# Nanobody mutations at an interface with pyrroline-5-carboxylate reductase

An arginine near the target's N-terminus marks this binding site, placing a positive charge beside a patch of nonpolar side chains. The target is pyrroline-5-carboxylate reductase from Gammaproteobacteria, possibly a single domain of it, and the binder is a nanobody.

Target sequence: MQHRKITFIGAGNMARAIIAGLVSGGYPANLISVCAPSPNNRDALAADYGIISSADNAACAQEADVVVLAVKPQLMADVCQALQGQVSFDGKLVLSIAAGVQVERFYQLLGQSLNIVRIMPNTRRWSEKA

Starting nanobody: DVQLVESGGGLVQAGGSLGLSCAASGTKLTPDEMGWYRQAPGKQREMVATSSSGGTTNYADSAKGRFTISRDNAKNTVYLQMNSLKPEDTAVYYCNYRLIFTPAFTVDYWGQGTQVTVSS

Backbone model:
């Protein structure tokens, strides 16, 4: 099993569910970062699961092999646009849990083409690409 | 975006051989596993053979001794050599490219499939 750095953008309930599953399933907690501007939720996740908490979305995303976009759909445009021009997603896997946001929309919001996969929490196969 | 292109399928007589290949493109991530699955009409997709990045291979009982999986990591390509083919091997064969985060959390990419037909 190859170790990959994973960054979560967003520290809400969906991020928590996925992080909990990763850590309980044996993923190294020191390879997981959670990023959000408010410290309360991200620091709670760090305390609960031993992961890394960070305030800087762009720095977190830049260092990662895998970026999980775990913000509410209504915030997604602002979050992605703030990352535009600051992060190269070349060579990264992007995972989205946002229902109703199409892949092409992410290309526009991030200003680049992506290896992006939509995932559903709580499934054994979180994504398949046809 | 990740793309998987299978080739090598076709029609062959029972007892014959076919070689399948699958090339993965559109990613810099190394798969934890690549493999071959098949689906016959009216049946569920089933594993045929898998190969891990560490070189471990697994075969379905129906494939053992007849099929050989191999990888060319430099070309990001996986192969399936199928010998002693039987009519029951008739199926659409799918290439799989798998990232494994935990046993319960995988990201899978699938090819479009290649038809293998074994006539009696």
């Amino acid at each position: 099993m190859q170790h990959r750095k994973i960054t979560f953008i967003g520290a809400g309930n969906m991020a928590r569910a996925i992080i909990a599953g990763l850590v309980s399933g044996g993923y190294p907690a020191n390879l997981i970062s959670v990023c959000a501007p408010s410290p309360n939720n991200r620091d709670a996740l760090a305390a609960d699961y031993g992961i890394i908490s960070s305030a800087d979305n762009a720095a977190c995303a830049q260092e990662a092999d895998v970026v999980v976009l775990a913000v509410k759909p209504q915030l997604m445009a602002d979050v992605c646009q703030a990352l535009q021009g600051q992060v190269s997603f070349d060579g990264k896997l992007v995972l989205s849990i946002a229902a109703g946001v199409q892949v092409e929309r992410f290309y526009q919001l991030l200003g680049q083409s992506l290896n992006i996969v939509r995932i559903m929490p709580n499934t054994r196969r979180w994504s398949e690409k046809a | 975006d990740v793309q998987l292109v299978e080739s090598g399928g076709g029609l062959v007589q029972a007892g014959g051989s076919l070689g399948l290949s699958c090339a993965a493109s559109g990613t810099k991530l190394t798969p934890d596993e690549m493999g071959w699955y098949r689906q016959a009409p009216g049946k569920q997709r089933e594993m045929v053979a898998t190969s891990s990045s560490g070189g471990t291979t697994n075969y379905a009982d129906s494939a053992k001794g007849r099929f050989t999986i191999s990888r060319d990591n430099a070309k990001n390509t996986v192969y399936l050599q199928m010998n002693s083919l039987k009519p029951e091997d008739t199926a659409v064969y799918y290439c799989n490219y798998r990232l494994i985060f935990t046993p319960a959390f995988t990201v899978d990419y699938w090819g479009q499939g290649t038809q293998v037909t074994v006539s009696s």

Nothing here is measured in a laboratory: a model computes every structure and judges every effect. Numbering is sequential along each chain, with no antibody numbering scheme.

Initially, the target's Arg4 forms a salt bridge with binder Asp32 and a hydrogen bond to the backbone of binder Thr30, both in the CDR1 loop. The binder's CDR3 loop covers the nonpolar patch. Each trial mutates the parent sequence, meaning the best design so far, and is compared with it.

## The CDR3 tip and neighboring CDR1

Trial 1 puts valine in place of binder Thr102, and predicted affinity is about unchanged. Threonine rests against the target's helical Leu22 and Gly25. Valine, similar in shape but with a methyl replacing the hydroxyl, keeps these contacts and also reaches target Tyr27. The mutation is not retained.

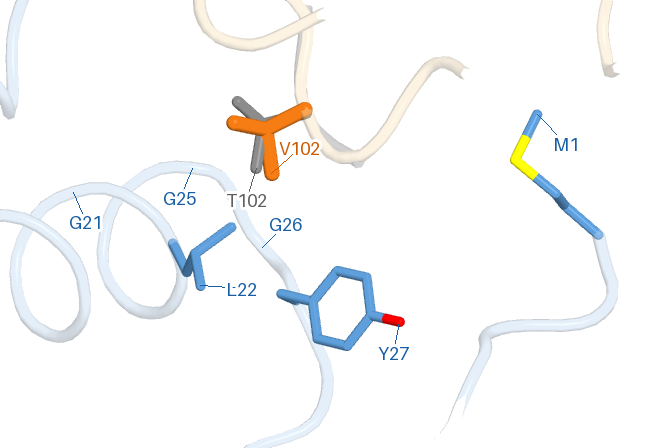
Valine in place of binder Thr102 near target Leu22, Gly25 and Tyr27, with the old side chain gray, the new one orange and target residues blue. Here and below, any dashes link polar atoms that lie close in one sampled model; only those that persist from model to model count as bonds in the text.

In trial 2, asparagine in place of CDR1 Leu29 reduces predicted affinity. Leucine grazes target Gly91 and Leu93; asparagine adds only faint contact with target Lys92 and Asn115, while binder Ile100 loses target Met1. A polar amide may suit the neighborhood of Leu93 poorly. Leucine stays.

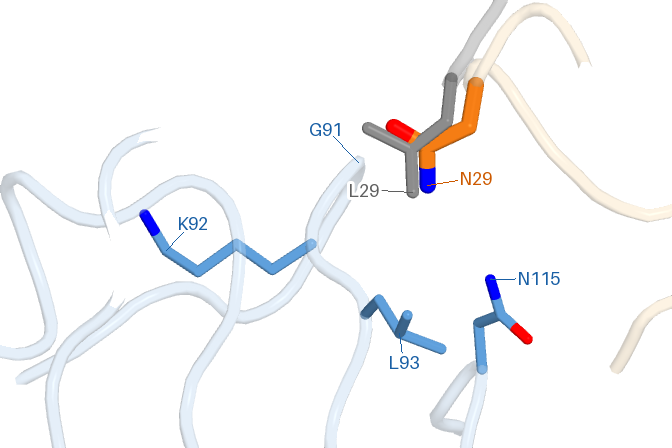
Asparagine in place of binder Leu29, with target Gly91, Lys92, Leu93 and Asn115.

Trial 3 tests asparagine in place of CDR3 Ala104, which the model suggests has little effect on binding. Alanine brushes target Thr123 and Arg124, and asparagine brushes Arg124 and Arg125. Neither engages this loop firmly, and alanine is kept.

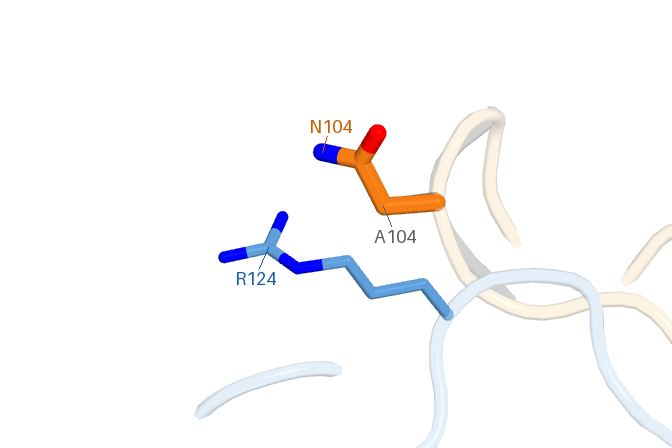
Asparagine in place of binder Ala104, beside target Arg124.

Trial 4, with tryptophan in place of CDR3 Ile100, is computed to be detrimental. Both side chains lie against target Met1, but binder Phe105 now loses target Leu22. The bulky indole may disturb the loop without finding a new partner, and it is discarded.

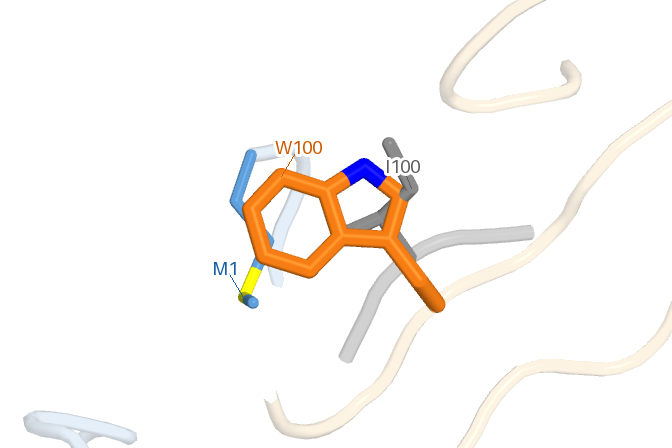
Tryptophan in place of binder Ile100, beside target Met1.

## The helix and strand faces of the site

Trial 5 introduces valine in place of binder Thr102 and glutamine in place of binder Tyr109, and binding is expected to improve. Valine again adds target Tyr27. Glutamine, at the end of CDR3, preserves tyrosine's hydrogen bond to target Asn115 and its packing against Val117, both strand residues. Binder Val107 gains target Leu95, and binder Asp1 gains a backbone hydrogen bond with target Leu114.

The slimmer glutamine may let the nanobody settle closer. Valine alone is neutral, so the gain seems to need glutamine, although whether glutamine suffices is untested. Both mutations enter the parent sequence.

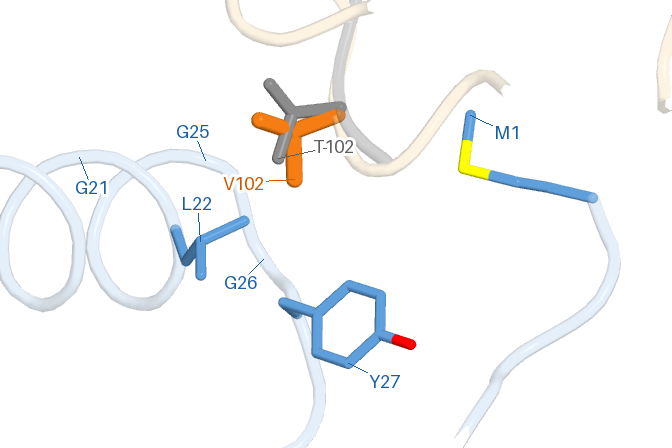
Valine in place of binder Thr102 in the double mutant, with target Leu22, Gly25 and Tyr27.

With phenylalanine in place of binder Val102 in trial 6, modelled affinity falls below that of the parent sequence. The ring trades target Gly25 and Tyr27 for Gly21 and Trp126, keeping Leu22. Binder Ala104 gains a backbone hydrogen bond with target Trp126, but binder Phe101 and Phe105 lose target Tyr27 and Leu22, respectively, and the bond from binder Asp1 disappears. The ring appears too large for its neighbors to stay seated, so valine remains.

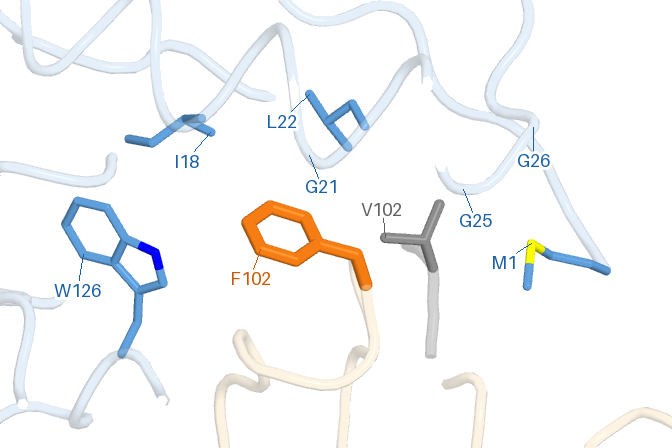
Phenylalanine in place of binder Val102, with target Gly21, Leu22, Gly25 and Trp126.

Trial 7 places lysine at CDR1 Thr27, and predicted affinity goes up. Either residue only skims target Asn115, and binder Asp1 loses its backbone bond with target Leu114, so the contacts do not explain the gain. Attraction to the nearby target Asp90 is one possibility. Lys27 joins the parent sequence.

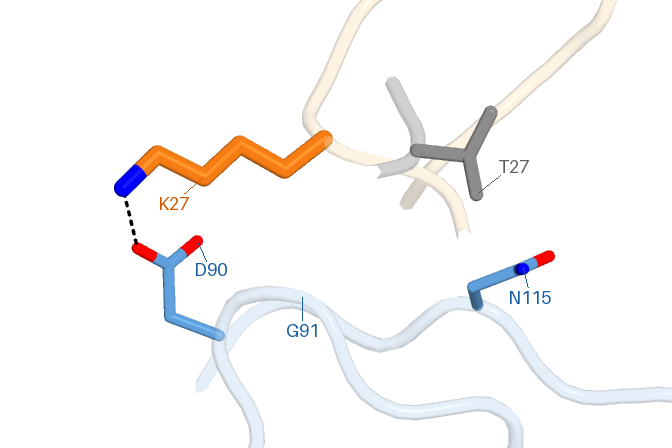
Lysine in place of binder Thr27, with target Asp90, Gly91 and Asn115.

## The target's N-terminus and C-terminal loop

In trial 8, histidine in place of CDR3 Leu99 and tyrosine in place of Ile100 together lower predicted affinity. Position 99 moves from target Arg4 to Leu93, and position 100 exchanges its packing against target Met1 for glancing contact with Met1 and Arg4. Binder Lys28 gains target Asn115, while binder Leu29 leaves target Asp65 for Arg4. The rings may fit less well than the aliphatic originals, but their effects cannot be separated. Neither is kept.

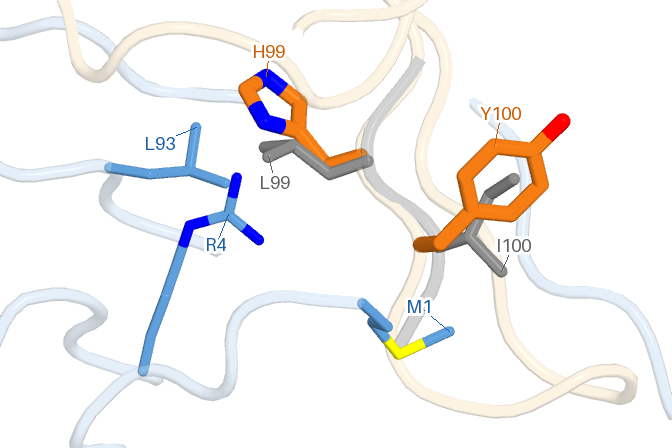
Histidine in place of binder Leu99 and tyrosine in place of Ile100, with target Met1, Arg4 and Leu93.

Trial 9 uses threonine in place of binder Ala104, which according to the model probably leaves binding unchanged. Alanine grazes target Arg124; threonine also grazes Gly21, Arg125 and Trp126. As with asparagine, such light contact seems to add little, and alanine stays.

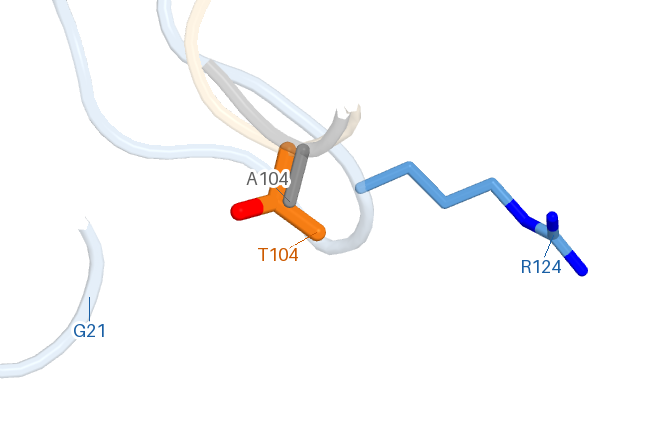
Threonine in place of binder Ala104, with target Gly21 and Arg124.

For histidine in place of binder Gln109 in trial 10, the computed verdict is unfavorable. The hydrogen bond to target Asn115 survives, but packing shifts from target Val117 to Glu128. Binder Asp1 regains its bond with target Leu114, and binder Leu29 loses target Asp65. Tyrosine and glutamine both reach Val117, so losing it may account for the decline. Glutamine is retained.

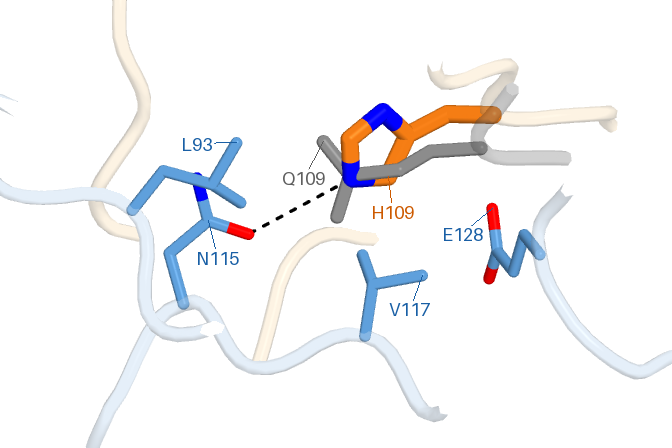
Histidine in place of binder Gln109, with target Asn115, Val117 and Glu128.

When trial 11 introduces leucine in place of CDR3 Asp108, binding is expected to weaken greatly. Aspartate lightly touches target Val117, Arg125, Trp126 and Ser127, whereas leucine only brushes Ser127. The nanobody shifts on the target, and binder Gln109 loses its hydrogen bond to target Asn115. A polar side chain here may help hold the loop in position. The mutation is dropped.

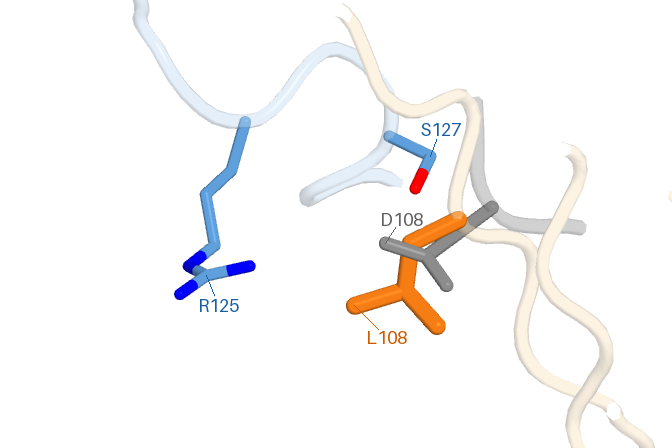
Leucine in place of binder Asp108, with target Arg125 and Ser127.

## The CDR3 loop and the CDR1 edge

With lysine in place of binder Val102 in trial 12, predicted affinity sinks far below that of the parent sequence. Packing against target Leu22, Gly25 and Tyr27 gives way to contact with Gly21 alone. A long, charged side chain probably cannot occupy the nonpolar spot that accepts valine or threonine. Valine stays.

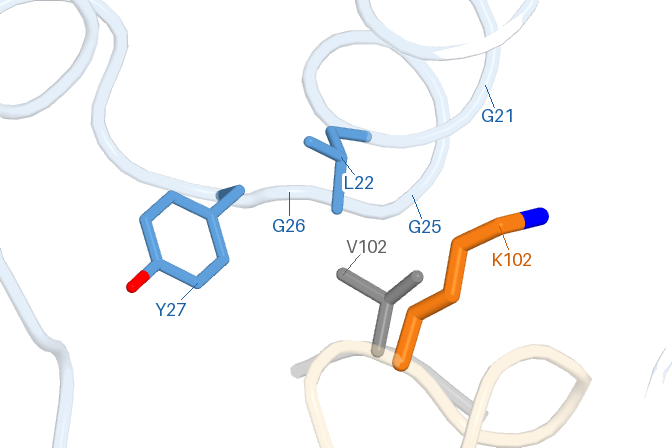
Lysine in place of binder Val102, with target Gly21, Leu22, Gly25 and Tyr27.

Trial 13 combines tyrosine in place of CDR3 Arg98 with methionine in place of Ile100, and predicted binding drops sharply. In the parent sequence, Arg98 has no consistent target partner and Ile100 lies against target Met1. The model cannot place the variant reliably, so its contacts offer no explanation and neither mutation can be singled out. Both are discarded.

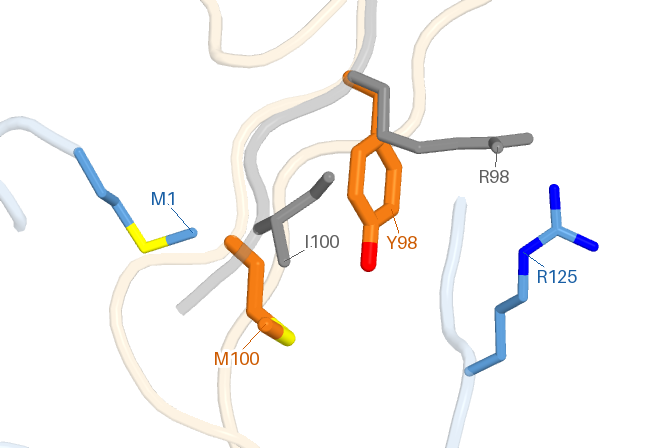
Tyrosine in place of binder Arg98 and methionine in place of Ile100, laid onto the parent's pose, with target Met1 and Arg125.

Trial 14 tests isoleucine in place of CDR1 Lys28, which the model suggests enhances binding. Lys28 pairs with target Asp90 in the starting design, but by now it only grazes target Gly91. Isoleucine grazes Gly91 and Asn115, too small a change to explain the result. Removing a charge next to binder Lys27 may help. Ile28 enters the parent sequence.

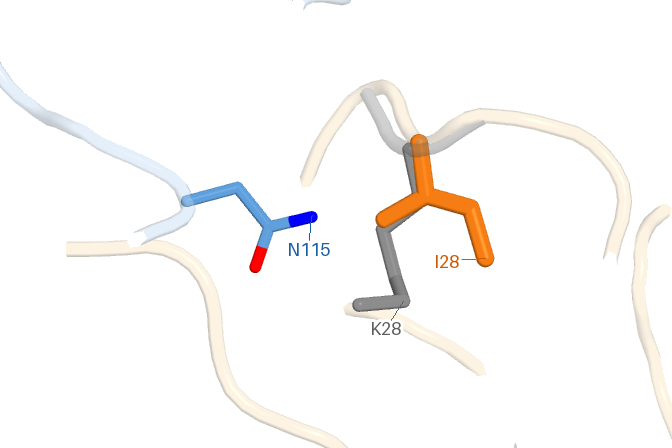
Isoleucine in place of binder Lys28, beside target Asn115.

Trial 15, with isoleucine in place of binder Phe101 and glutamine in place of Val102, is computed to bind less well. Phenylalanine spans target Ile6, Tyr27 and Val66, while isoleucine reaches only Tyr27. Glutamine keeps target Leu22 and hydrogen-bonds to its backbone, but gives up Gly25 and Tyr27.

Elsewhere, binder Ile28, Pro103 and Val107 gain target Asn115, Met1 and Leu93, respectively. Binder Leu29 and Phe105 lose target Leu93 and Ile119, and binder Lys27 loses the salt bridge it now has with target Asp90. Poorer filling of the nonpolar patch is a plausible cause, though neither mutation is tested alone. Neither is retained.

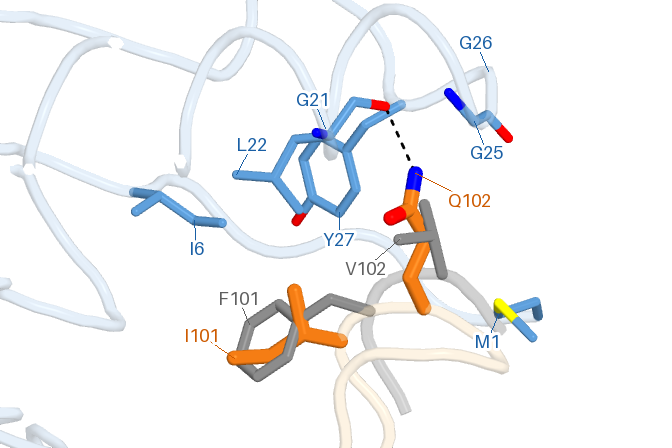
Isoleucine in place of binder Phe101 and glutamine in place of Val102, with target Ile6, Leu22, Gly25 and Tyr27.

With asparagine in place of binder Asp108 in trial 16, binding is expected to stay about the same. Faint contacts with target Val117, Arg125 and Ser127 give way to packing against Glu128. Set beside the leucine result, this suggests that polarity or shape matters more here than negative charge. The parent sequence is unchanged.

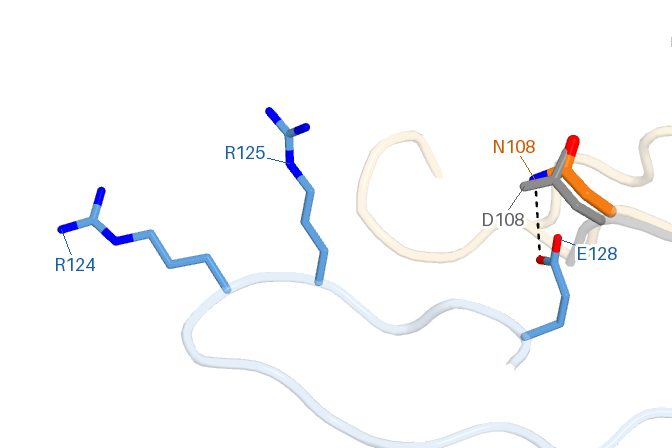
Asparagine in place of binder Asp108, with target Arg124, Arg125 and Glu128.

## The complete interface

The best design comes from trial 14 and carries Lys27, Ile28, Val102 and Gln109. Its interface is confidently modelled, and its predicted binding is far better than that of the starting nanobody.

Final nanobody: DVQLVESGGGLVQAGGSLGLSCAASGKILTPDEMGWYRQAPGKQREMVATSSSGGTTNYADSAKGRFTISRDNAKNTVYLQMNSLKPEDTAVYYCNYRLIFVPAFTVDQWGQGTQVTVSS

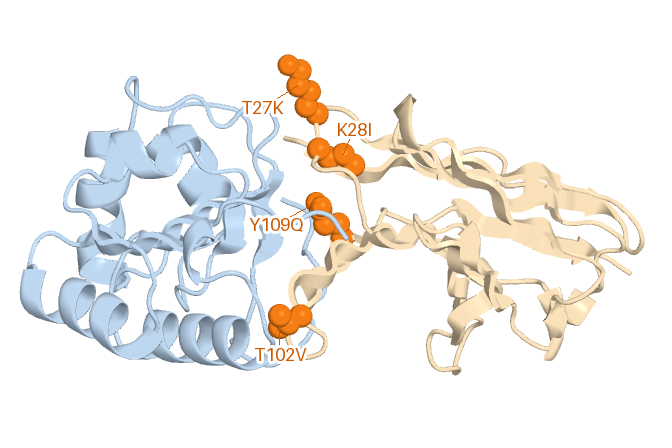
The final complex, with the target pale blue, the binder pale orange and side chains that differ from the start as orange spheres.

The predictions favor a nonpolar CDR3 on this target. Binder Phe101 covers target Ile6, Tyr27 and Val66; Phe105 covers Ile18, Leu22, Leu95 and Ile119; and Val107 meets Leu95 and Val117. Between the phenylalanines, position 102 suits a small branched side chain against the target helix. The predictions also favor aliphatic residues at binder positions 29, 99 and 100, facing target Leu93, Arg4 and Met1, respectively.

Polar contacts surround this core: binder Thr30 and Asp32 hold target Arg4, Lys27 pairs with target Asp90, and Gln109 bonds to target Asn115 while covering Val117. The backbone of binder Val2 bonds with target Leu114. Isoleucine is preferred to lysine at binder position 28, position 108 accepts aspartate or asparagine, and position 104 tolerates small polar replacements.

The model disfavors phenylalanine or lysine at binder position 102, tryptophan at 100, asparagine at 29, histidine at 109 and leucine at 108. Added contacts are a poor guide on their own, since several variants with lower predicted affinity gain one while losing established packing.